# Mutating an antibody Fv against CV_3462

The target is UPF0125 protein CV_3462 from Chromobacterium violaceum.

Target sequence: MTEKLSVEVAYARPDRQWLVALTLPAGATALDAALASGILEACPELDRTALKLGVFGKAAKPDAALREHDRVEIYRPLLADPKEVRRQRAEAGKRMKKGG

Starting Fv, numbered sequentially along each chain: VH: EVQLLESGGGLVQPGGSLRLSCAASGFTLSNDYMSWVRQAPGKGLEWVSSIFSDGDEIYYADSVKGRFTISRDNSKNTLYLQMNSLRAEDTAVYYCARINLYSIFTNKDSVVWGQGTTVTVSS VL: QAVLTQPASLSASPGASASLTCTLRSGIDVSLYTIYWYQQKPGSPPQYLLRYLTESLKQQGSGVPSRFSGSKDASANAGILLISGLQSEDEADYYCMIIQSSKWVFGGGTKLTVL

All structures and binding effects here are computed predictions, untested by experiment.

## VH L101F with VL L32M and I99Q

Swapped into the starting design, our first baseline, these mutations severely impair predicted binding. Originally, VH L101 and VL I99 rest against target E41, while the VL L32 and I99 backbones hydrogen-bond to target R48. The mutant cannot be placed reliably, so we cannot tell which contact fails.

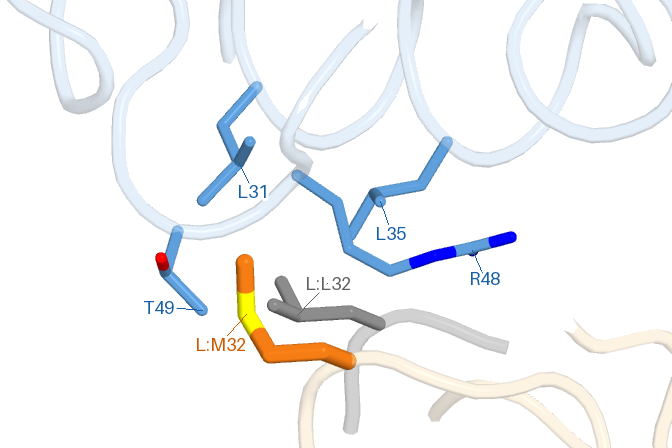
VL L32M, old side chain gray and new orange, with target L31, L35, R48 and T49 in blue. Here and below, any dashes link polar atoms that lie close in one sampled model; some don't hold up in repeat predictions, and the text doesn't count them.

## VH F52N with VL Q100H

This mutant is predicted to bind better and becomes the baseline. VH F52 lay against target A42, whereas asparagine only grazes target R16. The binder shifts, adding a salt bridge from VH D56 to R16 and bringing VH Y102 against target G38. VL position 100 makes no lasting contact either way, so the benefit may be indirect.

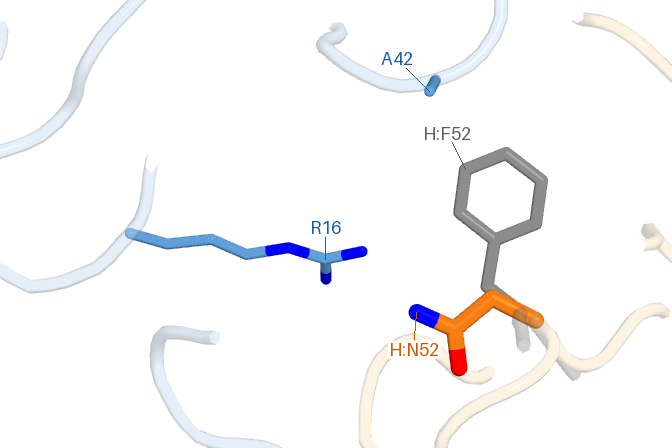
VH F52N with target R16 and A42.

## VH Y33L and Y102N with VL L57K

The predicted effect is unfavorable. VH L33 gains contact with target E41, and VL K57 hydrogen-bonds to the target T23 backbone. However, VH N102 loses tyrosine's hydrogen bond to target W18 and its packing against W18, V20 and G38, plausibly the greater cost.

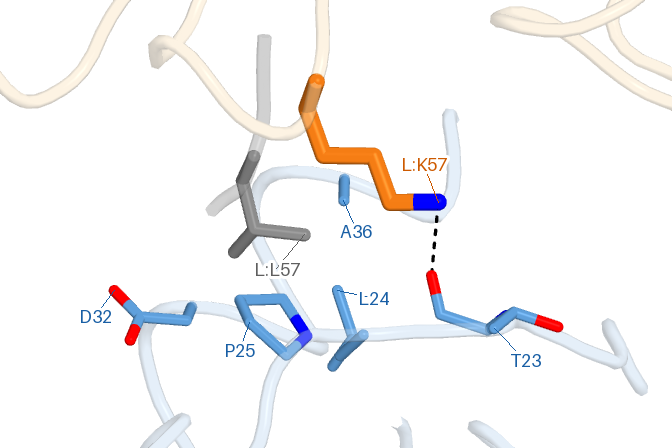
VL L57K with target T23, L24, P25, D32 and A36.

## VH Y102G

Introduced alone into the baseline, VH Y102G produces a loss in predicted binding. Glycine has no side chain to cover target W18 and V20, and the shifted binder also loses the salt bridge from VH E57 to target R13. The ring appears to anchor the interface.

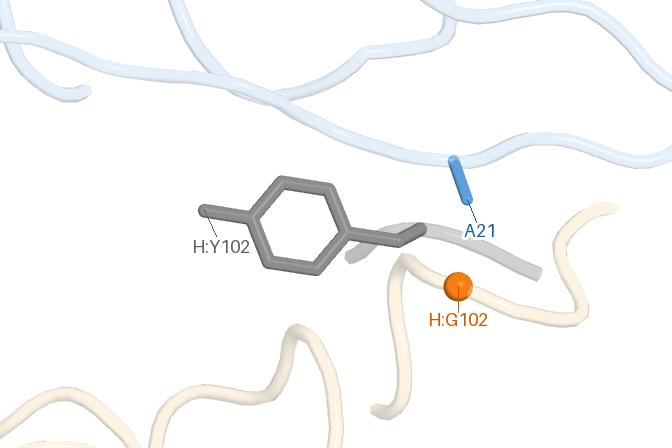
VH Y102G with target A21, the old binder overlaid on the new pose.

## VH Y33I, I58D and L101N

Swapped in together, these leave predicted binding about the same, and the baseline stays. VH positions 33 and 58 only brush the target before and after. VH position 101 trades target E41 for G38, suggesting that it can accommodate a neutral polar side chain.

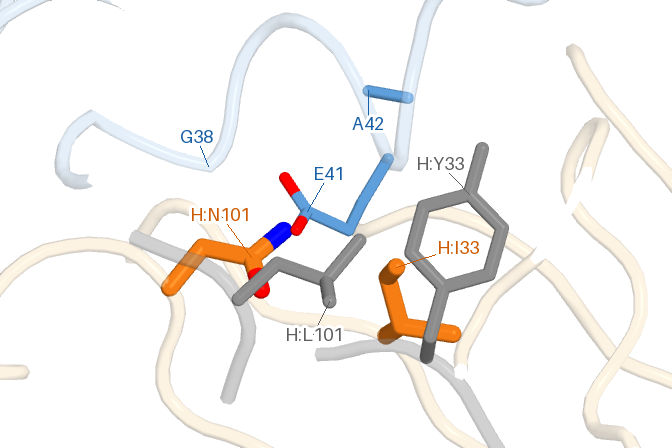
VH L101N and Y33I with target G38, E41 and A42.

## VH L101E with VL I99K

This pair is predicted to bind far worse. Both mutations put charges where hydrophobic side chains met target E41. Partly burying a charge is costly, which may explain the loss, but no dependable model of the complex emerges.

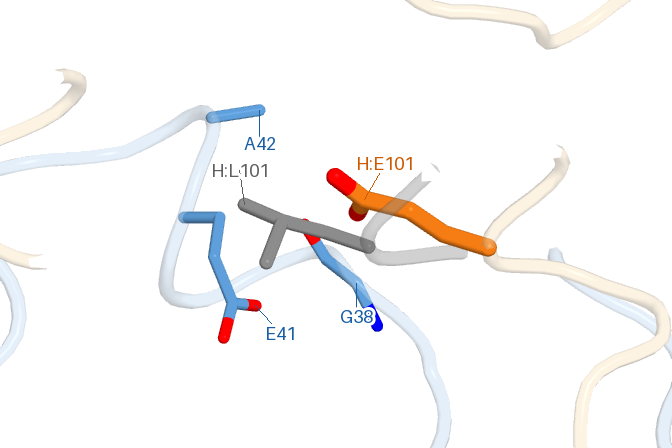
VH L101E with target G38, E41 and A42.

## VH I104L and D109S with VL K103A

The prediction is favorable, and all three mutations join the baseline. VH L104 skims target A36, G38 and E41, where isoleucine skimmed only A36. The other two positions have no stable contact before or after. A shift brings VH Y59 against target P44 and VL L57 against target L24, but no single mutation can take the credit.

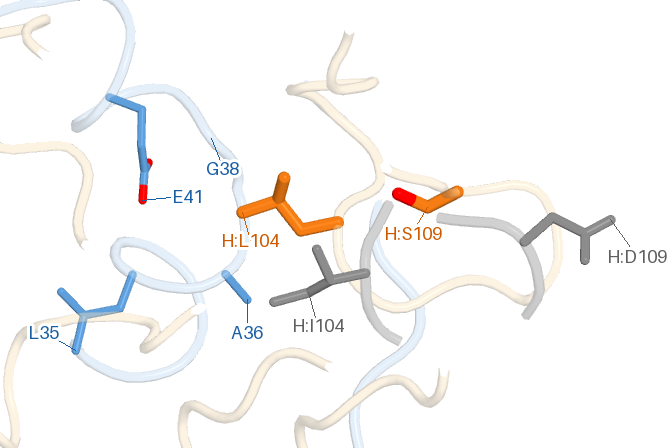
VH I104L and D109S with target L35, A36, G38 and E41.

## VH E57D with VL L53M and S56M

Introduced into the baseline, these probably produce a loss in modeled binding. The shorter VH D57 keeps the salt bridge to target R13 and adds one to R16, and VL M56 still meets target P25. Meanwhile, VL M53 loses target A36 and VL L57 loses target L24. Lost packing may outweigh the extra charge pair.

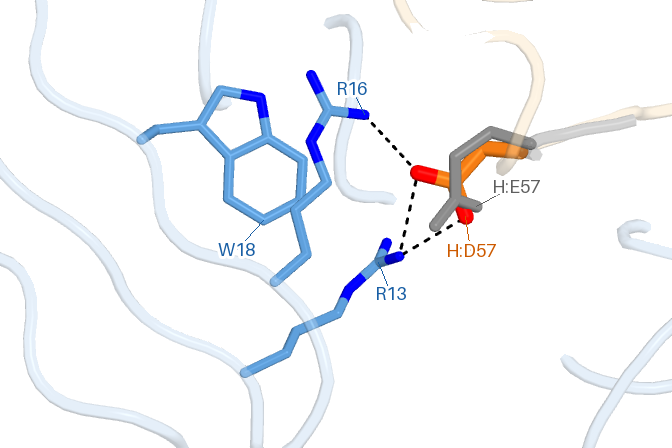
VH E57D with target R13, R16 and W18.

## VL L32M and V105W

Swapping these in does little to predicted binding, so neither is kept. VL M32 retains the backbone hydrogen bond to target R48 and exchanges target T49 for L31, while VL position 105 still makes no steady contact. Elsewhere, VH Y33 gains a hydrogen bond to target A42 and VL I99 loses its bond to R48, perhaps an even trade.

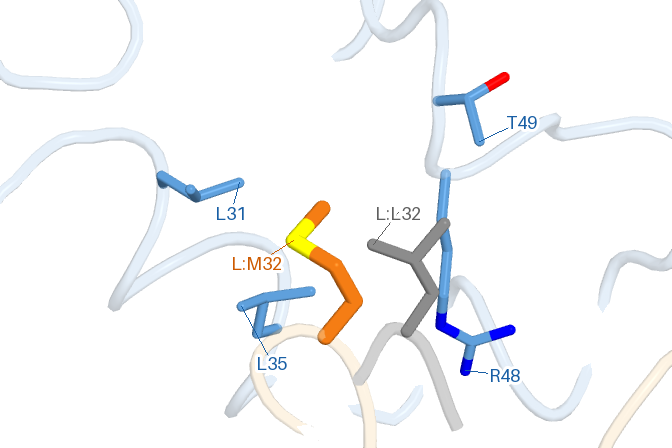
VL L32M with target L31, L35, R48 and T49.

## VH Y33R, E57S and Y102G

Here the mutant is expected to bind far worse. VH R33 gains a hydrogen bond to the target E41 backbone, but VH S57 gives up the salt bridge to target R13, and VH G102 loses the ring's hold on target W18. This fits the earlier glycine result, though the other mutations may contribute.

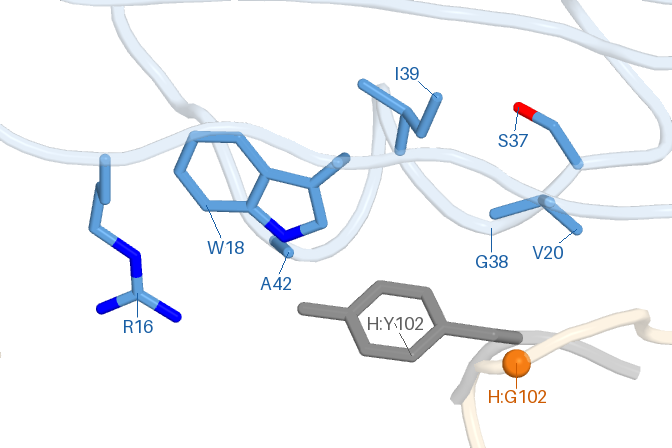
VH Y102G with target W18, V20, S37 and G38.

## VH Y102F

The predicted effect is neutral, and tyrosine stays. Lacking the hydroxyl, phenylalanine makes no hydrogen bond to target W18, yet still covers W18, V20 and G38. Set beside glycine, this suggests that the ring matters more than the hydrogen bond.

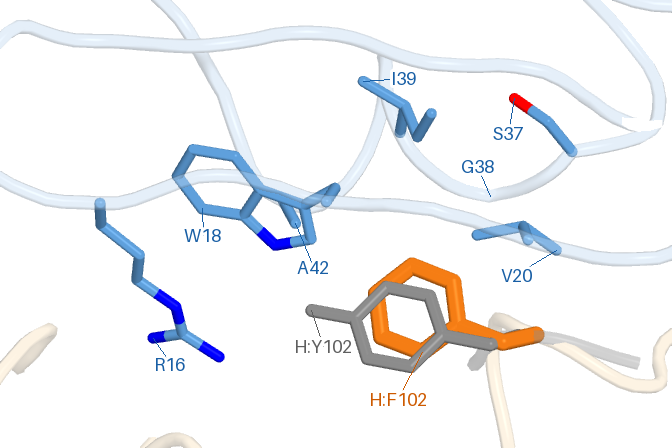
VH Y102F with target W18, V20, G38 and I39.

## VH S103G

Introduced alone, VH S103G produces a gain in predicted binding and enters the baseline. Serine had no persistent contact, whereas glycine forms a backbone-to-backbone hydrogen bond with target S37. Its neighbor VH L104 forms another with target A36. Glycine permits backbone angles that other residues resist, which may let the loop settle against this helix.

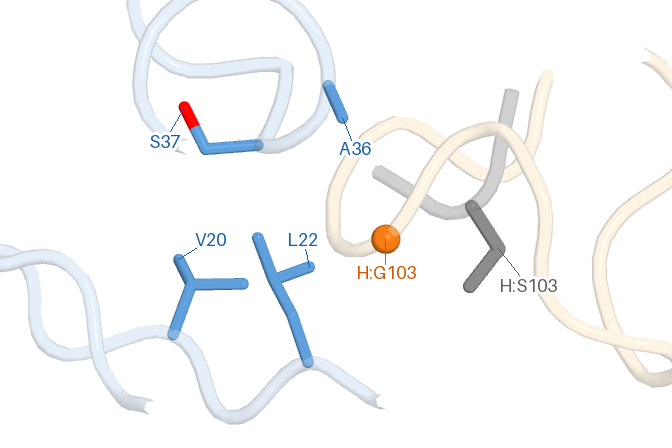
VH S103G with target V20, L22, A36 and S37.

## VH I58Y with VL L57H

Swapped into the baseline, these sharply impair predicted binding. VH Y58 reaches target K83 from a previously unengaged position, and VL position 57 moves from target D32 to L24 and A36. But VH Y102 loses target W18, and VH D56 loses its salt bridge to target R16. The new contacts seem to cost more valuable ones.

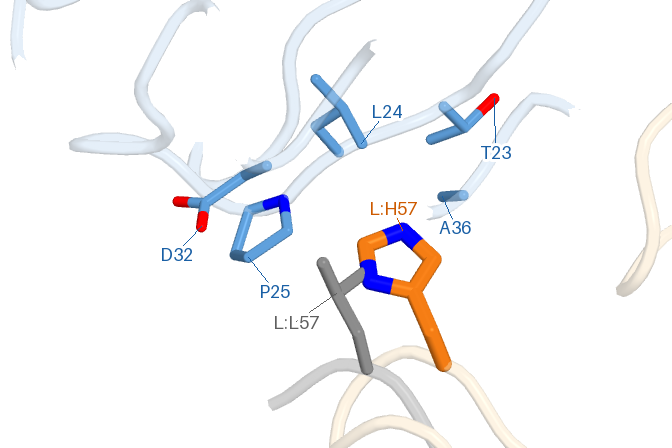
VL L57H with target L24, D32 and A36.

## VH E57S and Y102F with VL A103K

This mutant is predicted to bind about as well as the baseline, which stands. VH F102 preserves the ring's packing, and VL position 103 still has no steady partner. VH S57 loses the salt bridge to target R13, so that pairing appears dispensable here.

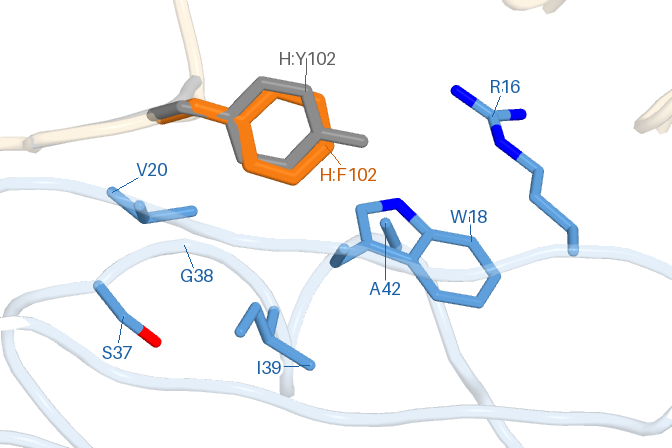
VH Y102F with target W18, V20, G38, I39 and A42.

## VH Y102W and L104H with VL S56F

The computed effect is unfavorable. VH W102 keeps the aromatic packing without the hydrogen bond to target W18, and VL F56 still meets target P25. VH H104 hydrogen-bonds to target A36 but loses leucine's packing, while VH G103 loses its bond to target S37. The larger rings may disturb the loop's close fit.

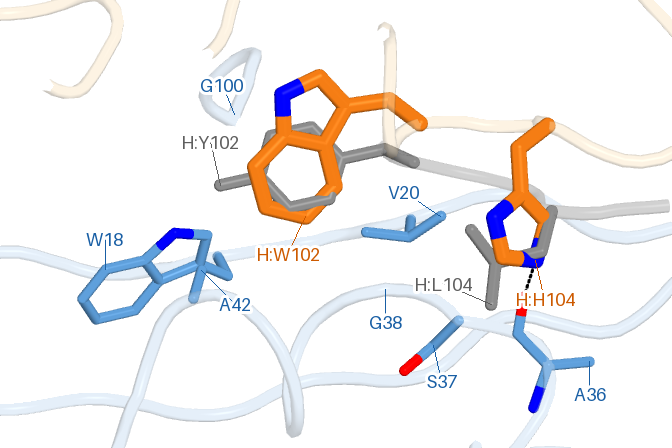
VH Y102W and L104H with target W18, V20, A36, S37 and G38.

## The final design and what the target favors

The best design carries VH F52N, S103G, I104L and D109S with VL Q100H and K103A. Its interface is modeled with confidence, and it is predicted to bind far better than the start.

Final sequence: VH: EVQLLESGGGLVQPGGSLRLSCAASGFTLSNDYMSWVRQAPGKGLEWVSSINSDGDEIYYADSVKGRFTISRDNSKNTLYLQMNSLRAEDTAVYYCARINLYGLFTNKSSVVWGQGTTVTVSS VL: QAVLTQPASLSASPGASASLTCTLRSGIDVSLYTIYWYQQKPGSPPQYLLRYLTESLKQQGSGVPSRFSGSKDASANAGILLISGLQSEDEADYYCMIIHSSAWVFGGGTKLTVL

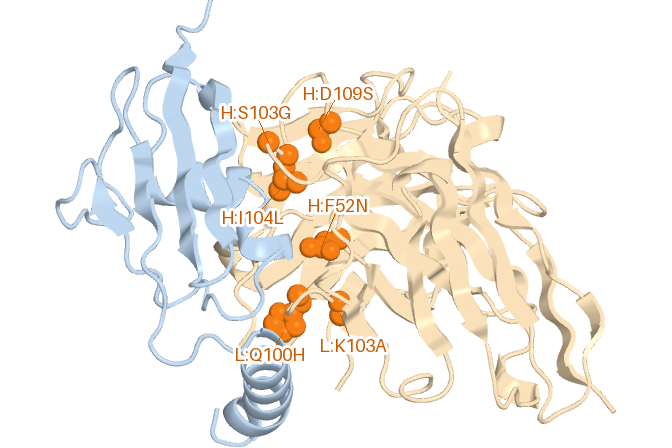
The final complex, target pale blue and binder pale orange, with side chains that differ from the start as orange spheres.

The predictions favor tyrosine or phenylalanine at VH 102, covering target W18 and V20. Next to it, they favor glycine at VH 103 and leucine at VH 104, whose backbones pair with target S37 and A36. Acidic VH D54 and D56 complement target R16, while the bridge from VH E57 to target R13 seems optional. Aliphatic side chains at VH 101 and VL 99 suit the surface around target E41, and either leucine or methionine at VL 32 fits beside target R48.

The predictions argue against removing the VH 102 ring. Less directly, since those mutations came in groups, they discourage charging VH 101 and VL 99 together, crowding VH 102 and 104 with larger rings, and gaining peripheral contacts at the expense of target W18.